# Side-chain changes in a minibinder against a DUF3892 domain

The starting design was an 84-residue minibinder with three helices, and it had no settled position on its target, a DUF3892 domain-containing protein from Chloroflexota. All structures and outcomes here were computed from predicted binding interfaces, and none was measured.

Target sequence: MARAKFDIVIETVRYAADGRIEMARVFERRGAAFSDHVLLSREKLLEKIKSGKKCVTGQRTEFLAGTFKTDKPVQLIGDFISTSPGANKDLLENTPIF

Starting design: SIYELIKKLIEIKKLVENKPLTYDTYEKLQDKIAEINEEGQKLADKYKKEYGGSEEFKKLIDEIKRFRKVKEKLLYFLDYKLLQ

Predicted structure:
């Protein structure tokens, strides 16, 4: 009945020269708690979204915190990973680039 | 002990500090660090039950904080190695 509100929080993102997401630094839910940060390639991020994991952008509420201030849901629209509805490109709005 | 877990984190750094890091190895090491972290949490809970409210517990909290700092440093080091 109750579903988790989100499973993956993207904190920062790196874009390739062609504008596609190259890599993201994320926190992933492991049971009741979230992991420490980990880098995911675009392929791994896609795999997780396609498996049904709910992905959002956001940031830790404080240094080393296990909680998050979330911003926007991340969706797969066609072949694109985006926070913007109707996207025609990869775009994580308001997400710092590393 | 917390010292043994810190030694495990240091050993992970030694395994990769002088060679390139593949994504497959990065993922496997991330899983291993997660296991070490779970062990650390179990020890912290055990220490709280055995020593909670004592002066000894304050010193053990400091060891747990050091463990967390060593873990954090290792995690950023792995990110650095992967991105080279």
């Amino acid at each position: 009945m109750a579903r988790a509100k989100f499973d993956i929080v993207i904190e920062t993102v790196r874009y390739a020269a062609d504008g596609r997401i190259e890599m993201a630094r994320v926190f992933e839910r492991r049971g009741a708690a979230f992991s420490d940060h980990v880098l995911l390639s675009r392929e791994k991020l896609l795999e997780k979204i396609k498996s049904g994991k709910k992905c959002v952008t956001g940031q830790r509420t404080e240094f080393l915190a296990g909680t998050f201030k979330t911003d926007k849901p991340v969706q797969l629209i066609g072949d694109f990973i985006s926070t913007s509805p109707g996207a025609n490109k990869d775009l994580l709005e308001n997400t710092p680039i590393f | 002990s917390i010292y043994e877990l810190i030694k495990k984190l240091i050993e992970i750094k030694k395994l990769v500090e002088n060679k390139p890091l593949t994504y497959d190895t990065y993922e496997k090491l991330q899983d291993k660090i997660a296991e070490i972290n779970e062990e650390g949490q179990k020890l912290a809970d055990k220490y709280k039950k055995e020593y909670g409210g004592s002066e000894e517990f304050k010193k053990l909290i400091d060891e747990i904080k050091r463990f967390r700092k060593v873990k954090e440093k290792l995690l950023y080091f792995l990110d650095y190695k992967l991105l080279q």

A script chose changes to the binder. Each candidate was compared with the baseline, the best design up to that point.

## Glu27Val + Gln30Met + Asp79Phe

Glu27Val + Gln30Met + Asp79Phe was predicted to impair binding. It replaced polar side chains with hydrophobic ones, two on the binder's second helix and one on its third. Neither version docked convincingly, so no contact explained the decline, and no single change could be blamed.

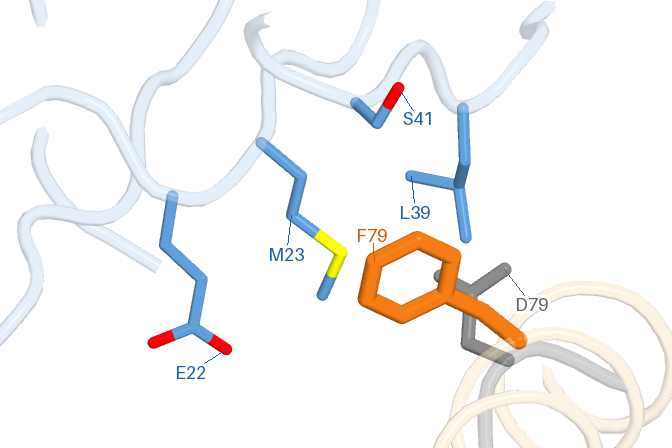
Asp79Phe with target Glu22, Met23, Leu39 and Ser41, the old binder laid onto the new pose; in all close-ups the old side chain is gray, the new one orange and target residues blue. Dashes in these pictures mark polar contacts in a single prediction; the text follows the consensus of the predictions, so the two can differ.

## Tyr23Ile

Tyr23Ile left predicted binding about the same. A branched aliphatic side chain replaced an aromatic one on the second helix, and it made no consistent contact with the target. The starting design remained the baseline.

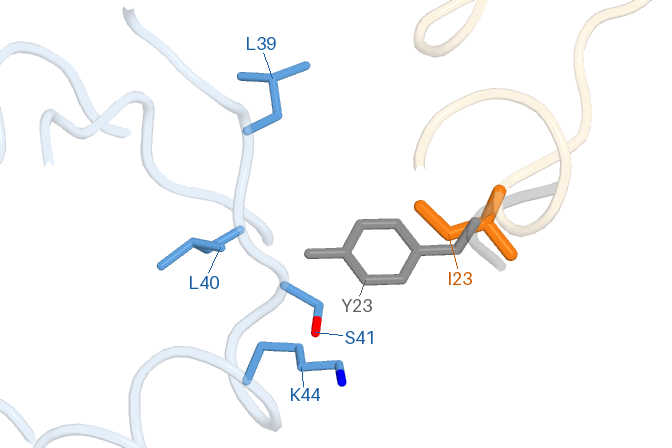
Tyr23Ile with target Leu39, Leu40, Ser41 and Lys44.

## Tyr26Phe

The Tyr26Phe candidate was expected to be a weaker binder. This second-helix change kept the ring and removed only the hydroxyl. That suggested a role for the hydroxyl, though without a reliable placement no partner could be identified.

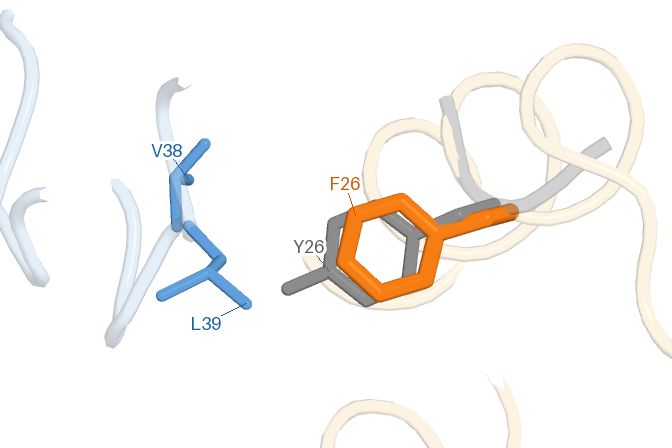
Tyr26Phe with target Val38 and Leu39.

## Leu75Arg

Leu75Arg made little difference to predicted binding and was not kept. Putting a long, positive side chain in place of a hydrophobic one on the third helix left the binder's position just as uncertain.

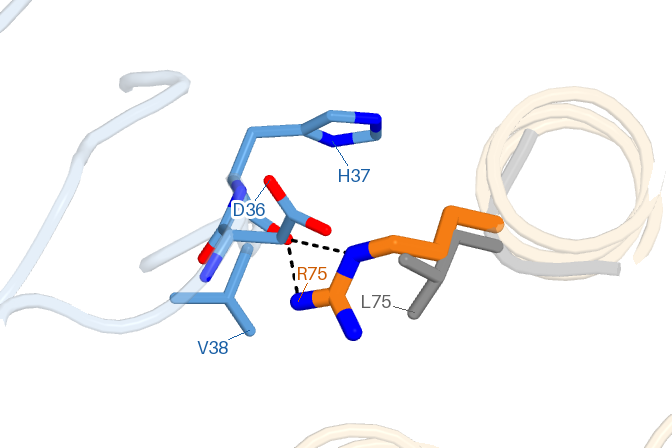
Leu75Arg with target Asp36, His37 and Val38.

## Tyr26Leu + Glu72Gln + Tyr76Met

Together, Tyr26Leu + Glu72Gln + Tyr76Met were predicted to impair binding. Position 26 lost both ring and hydroxyl, while the third helix lost a negative charge and another tyrosine. The result agreed with Tyr26Phe, but the combined changes and unresolved docking left the cause open.

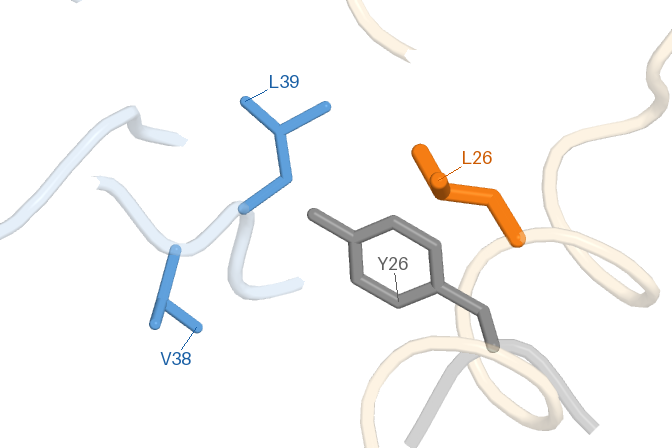
Tyr26Leu with target Val38 and Leu39.

## Leu83Asp

With Leu83Asp, the design was expected to be a weaker binder. A short, charged side chain near the end of the third helix may have removed useful hydrophobic surface, although neither structure supplied trustworthy contacts to check this.

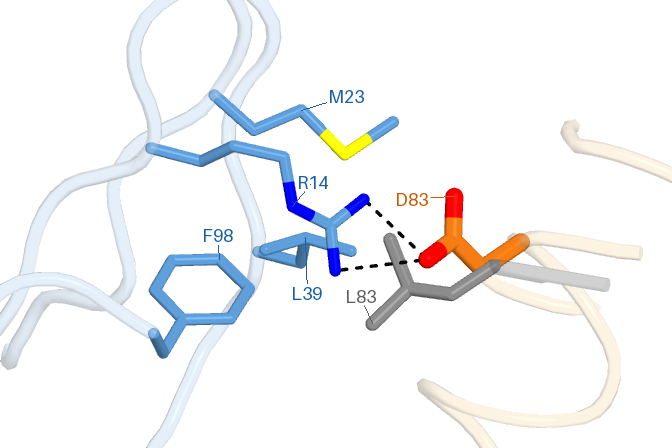
Leu83Asp with target Arg14, Met23, Leu39 and Phe98.

## Thr22Asp + Leu75Arg + Leu83Ser

Thr22Asp + Leu75Arg + Leu83Ser was predicted to impair binding. It added a negative charge to the loop before the second helix and made two third-helix leucines polar, and the binder still did not settle. Since Leu75Arg alone had been roughly neutral, suspicion fell on the other two changes or on the combination.

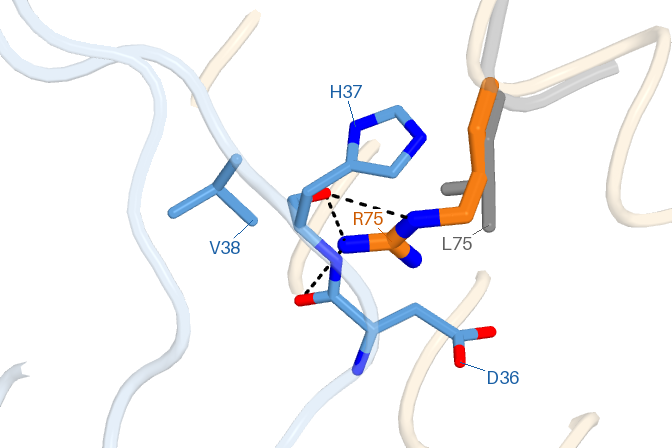
Leu75Arg with target Asp36, His37 and Val38.

## Asp79Pro

Asp79Pro gave a candidate expected to be a weaker binder. Proline removed a negative charge from the third helix and, lacking a backbone NH, could also have distorted it. The docking was too uncertain to separate these possibilities.

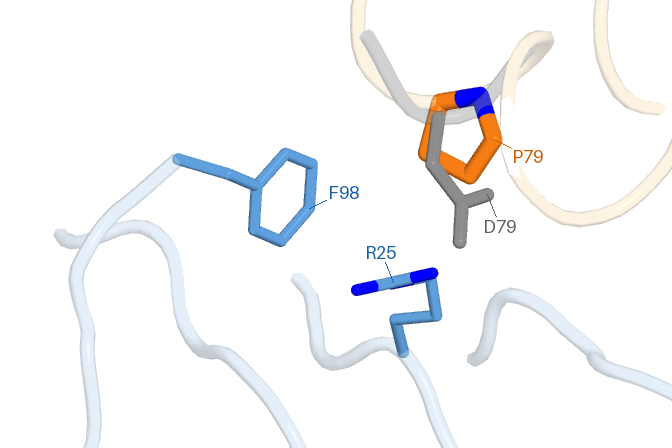
Asp79Pro with target Arg25 and Phe98, the old binder laid onto the new pose.

## Leu82Val

Predicted binding was essentially unchanged by Leu82Val. The smaller side chain kept this late third-helix position hydrophobic, but no clear binding mode emerged and the change was dropped.

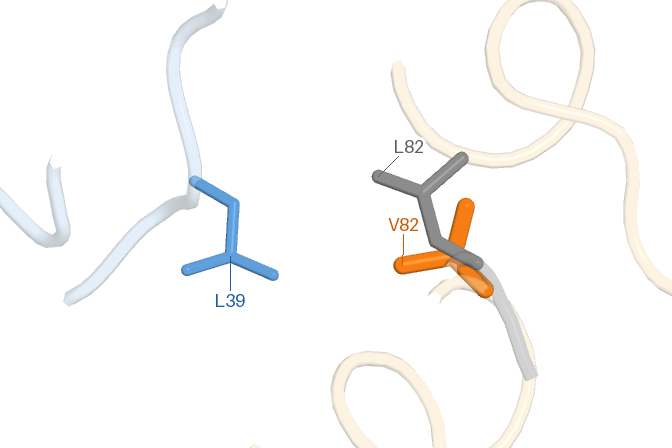
Leu82Val with target Leu39.

## Tyr23His

Tyr23His was predicted to impair binding. Histidine offered the second helix a smaller, more polar ring. As isoleucine had been tolerated here, hydrophobic character may have mattered more than aromaticity, though no dependable contacts backed that reading.

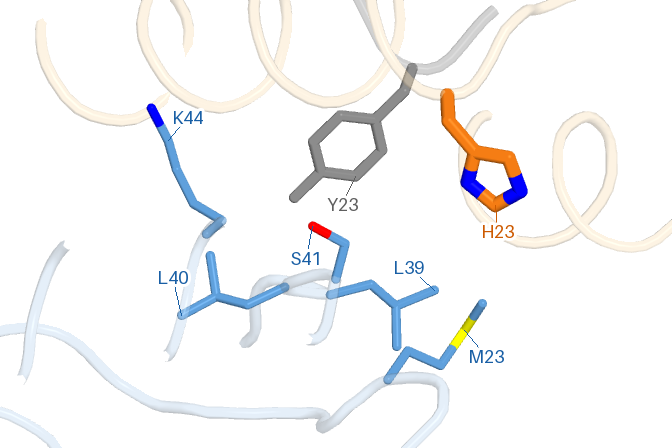
Tyr23His with target Met23, Leu39, Leu40, Ser41 and Lys44.

## Asp79Gly

The design carrying Asp79Gly was expected to be a weaker binder. Glycine removed the side chain altogether and tends to loosen helices. The placement remained unclear, but every candidate so far that removed the carboxylate at 79 had fallen behind the starting design.

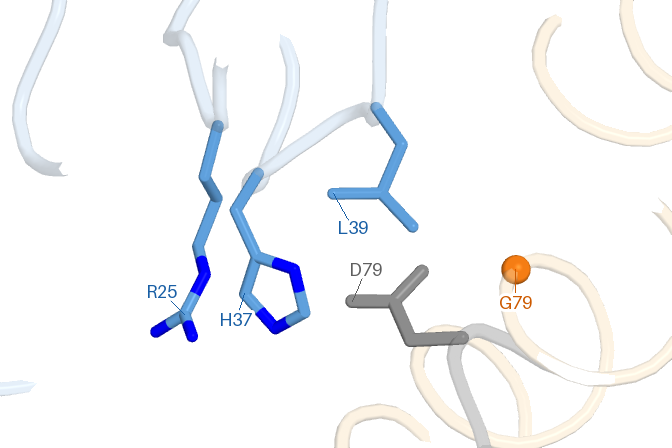
Asp79Gly with target Arg25, His37 and Leu39.

## Glu27Asp

Glu27Asp was predicted to improve binding greatly, and it became the new baseline. The binder now had a well-defined position. On its second helix, Asp27 formed a salt bridge and a backbone hydrogen bond with Arg30, in a target loop.

Aspartate carries the same charge as glutamate on a side chain one carbon shorter. The likely advantage was therefore geometric: a less flexible acid with a reach that suited the arginine.

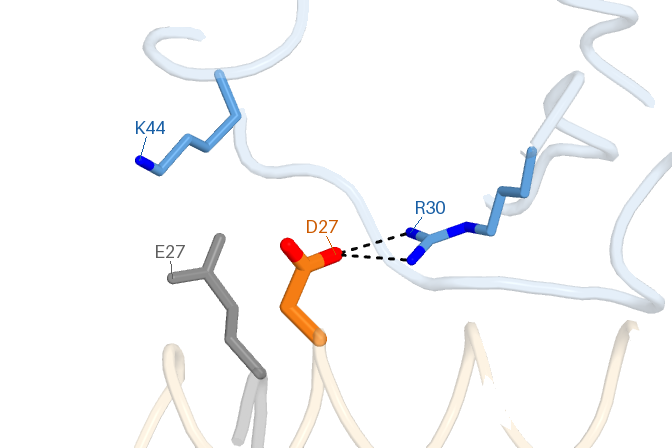
Glu27Asp with target Arg30 and Lys44.

## Tyr26Phe + Ala44Leu + Asp45Asn

Tyr26Phe + Ala44Leu + Asp45Asn, all on the second helix, was expected to make a much weaker binder. The defined placement disappeared. In the baseline, binder Tyr26 had rested against target Val38 and hydrogen-bonded to the backbone of target Leu39. Binder Ala44 had only grazed target Leu64, and binder Asp45 had no regular partner.

Phenylalanine cannot form a side-chain hydrogen bond of that kind, and Tyr26Phe alone had already fared worse on the starting design. The missing hydroxyl was thus a plausible contributor, though the other changes may have added to the loss.

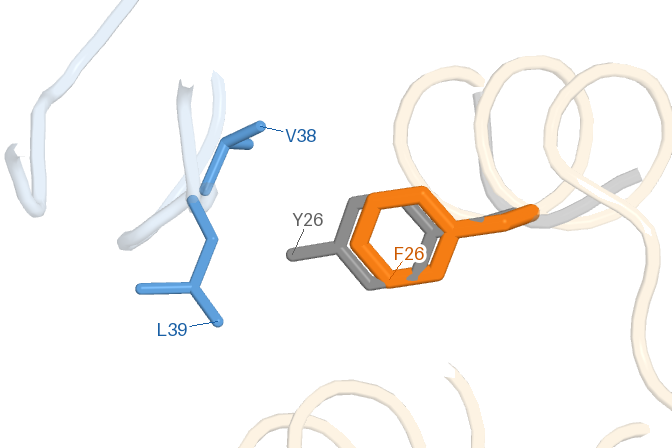
Tyr26Phe with target Val38 and Leu39, the variant laid onto the earlier design's pose.

## Asp79Asn

Asp79Asn was predicted to impair binding. On the third helix, Asp79 had formed a salt bridge with target Arg25 while lying against target Leu39. Asparagine, similar in shape but neutral, kept the Leu39 contact and lost the salt bridge, which pointed to the charge as the useful feature. Farther away, binder Glu38 lost contact with target Ala33, as did binder Arg68 with target Phe63.

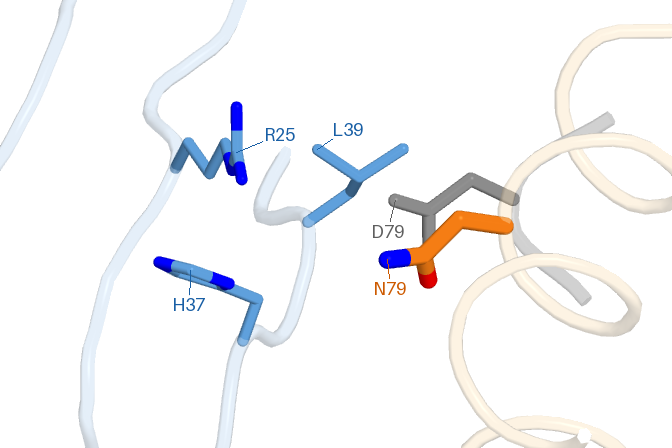
Asp79Asn with target Arg25, His37 and Leu39.

## Asp31Gln + Asn37Tyr + Asp79Val

The Asp31Gln + Asn37Tyr + Asp79Val candidate was expected to be a far weaker binder, and it no longer docked convincingly. It removed the acids that had paired with target arginines: Asp31 on the second helix with Arg30, and Asp79 on the third with Arg25. It also added bulk where binder Asn37 had just brushed target Phe34. Losing those salt bridges was a reasonable explanation, but each change's share was unknown.

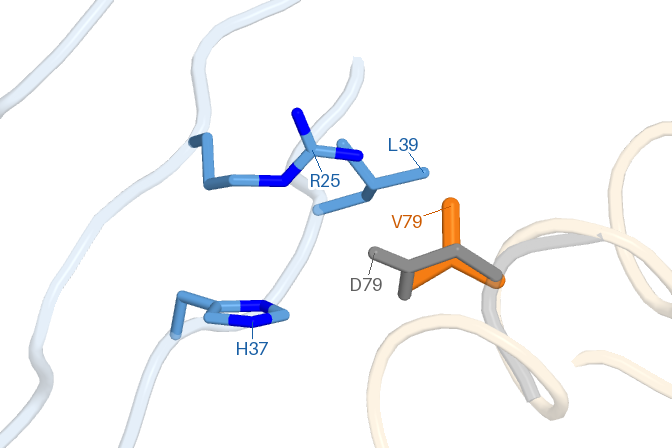
Asp79Val with target Arg25, His37 and Leu39, the variant laid onto the earlier design's pose.

## Arg68Gln

Arg68Gln was predicted to improve binding and was carried forward alongside Asp27. Arg68, on the third helix, had leaned on Phe63 in a target helix. Gln68 lay against both Phe63 and its neighbor Leu64, so a shorter side chain without the positive charge may have fitted this hydrophobic patch more easily. The gain came even though binder Tyr26 lost its contact with target Val38.

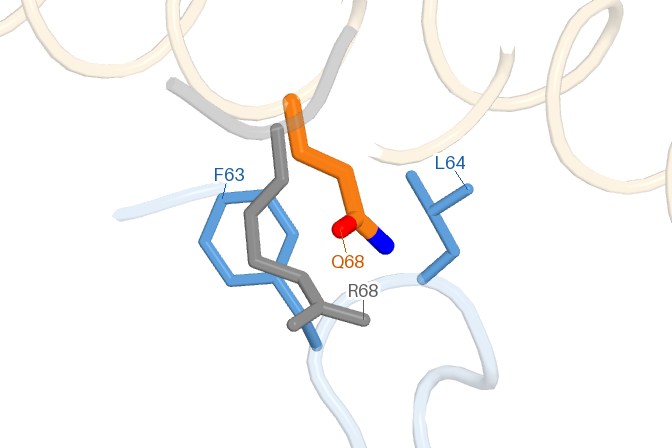
Arg68Gln with target Phe63 and Leu64.

## Asp79Asn on the Gln68 baseline

Tried with Asp27 and Gln68 in place, Asp79Asn was again expected to give a weaker binder. Asn79 still touched target Leu39 but gave up the salt bridge to target Arg25. This time no losses appeared elsewhere, strengthening the inference that the negative charge itself mattered.

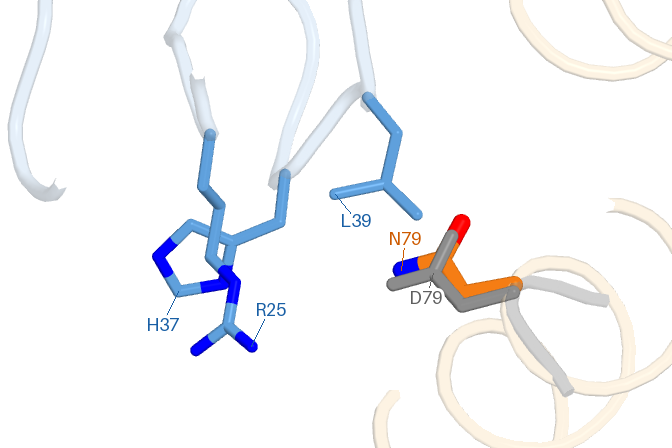
Asp79Asn with target Arg25, His37 and Leu39.

## Gln68Glu + Leu75Ile + Tyr76Ala

Gln68Glu + Leu75Ile + Tyr76Ala was predicted to improve binding, and all three third-helix changes were kept. Leu75 had contacted target Asp36, whereas Ile75 also reached the adjacent loop residue His37. Tyr76 had only skimmed His37, and Ala76 had no lasting contact. Glu68 sat more loosely against target Phe63 and Leu64 than Gln68 had.

Isoleucine's branching may have suited the loop, perhaps helped by the removal of the bulky tyrosine next door. None of these changes was tried alone, so the gain belonged to the set.

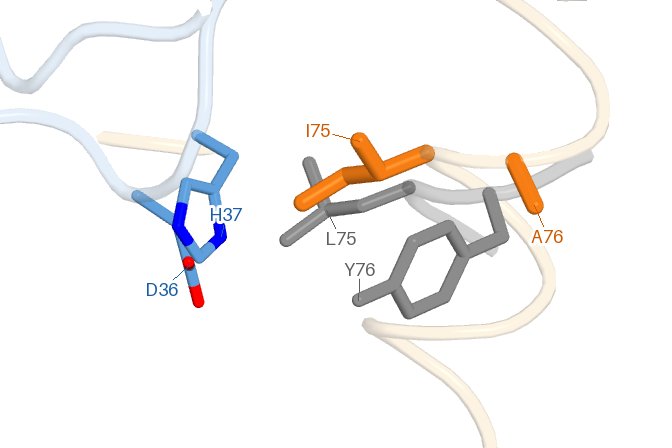
Leu75Ile and Tyr76Ala with target Asp36 and His37.

## The resulting design

The best design differed from the start by Glu27Asp + Arg68Glu + Leu75Ile + Tyr76Ala. It was expected to be a far stronger binder, with a confidently modelled interface formed by its second and third helices.

Final design: SIYELIKKLIEIKKLVENKPLTYDTYDKLQDKIAEINEEGQKLADKYKKEYGGSEEFKKLIDEIKRFEKVKEKLIAFLDYKLLQ

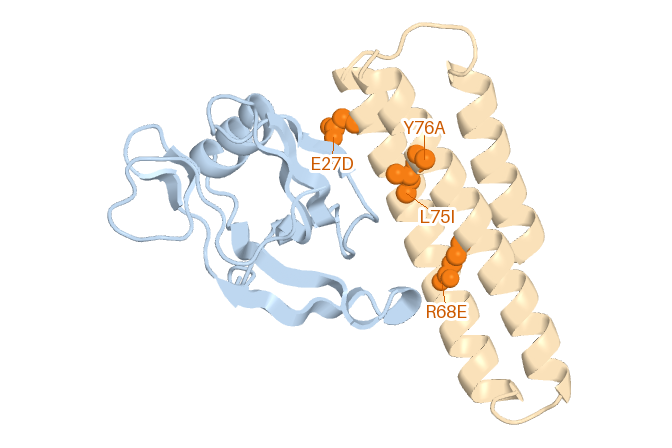
The whole final complex, with the target pale blue, the binder pale orange and the side chains that differ from the start as orange spheres.

## What this target wants from a binder

The predictions favored acidic side chains facing the target's arginines. Binder Asp27 and Asp31 both formed salt bridges with target Arg30, and aspartate was strongly preferred to glutamate at 27, despite lying near the like-charged target Glu28. Aspartate was also favored at 79. It paired with target Arg25 in earlier baselines, although only its Leu39 contact remained in the final model. The target's Asp36 took the opposite charge, supplied by binder Lys71.

Along the target's stretch from His37 to Leu39, the models favored hydrogen-bonding side chains next to hydrophobic ones. Binder Tyr26 bonded to the backbone of Leu39, while binder Gln30 bonded to the backbone of His37 and lay against Val38. Binder Ile75 covered target Asp36 and His37, and binder Leu83 met target Met23 and Leu39.

Other contacts completed the surface: binder Tyr23 with target Lys44, binder Ala34 with target Arg30 and Ser35, binder Glu38 with target Ala33, and binder Gln41 with target Leu64. Near target Phe63 and Leu64, glutamine was preferred to arginine at binder position 68, while glutamate was tried only in combination.

The predictions argued against removing the hydroxyl of binder Tyr26, neutralizing the acid at 79, or placing aspartate at 83 or histidine at 23. The last two lessons were less secure, because they came from designs that had no settled position on the target.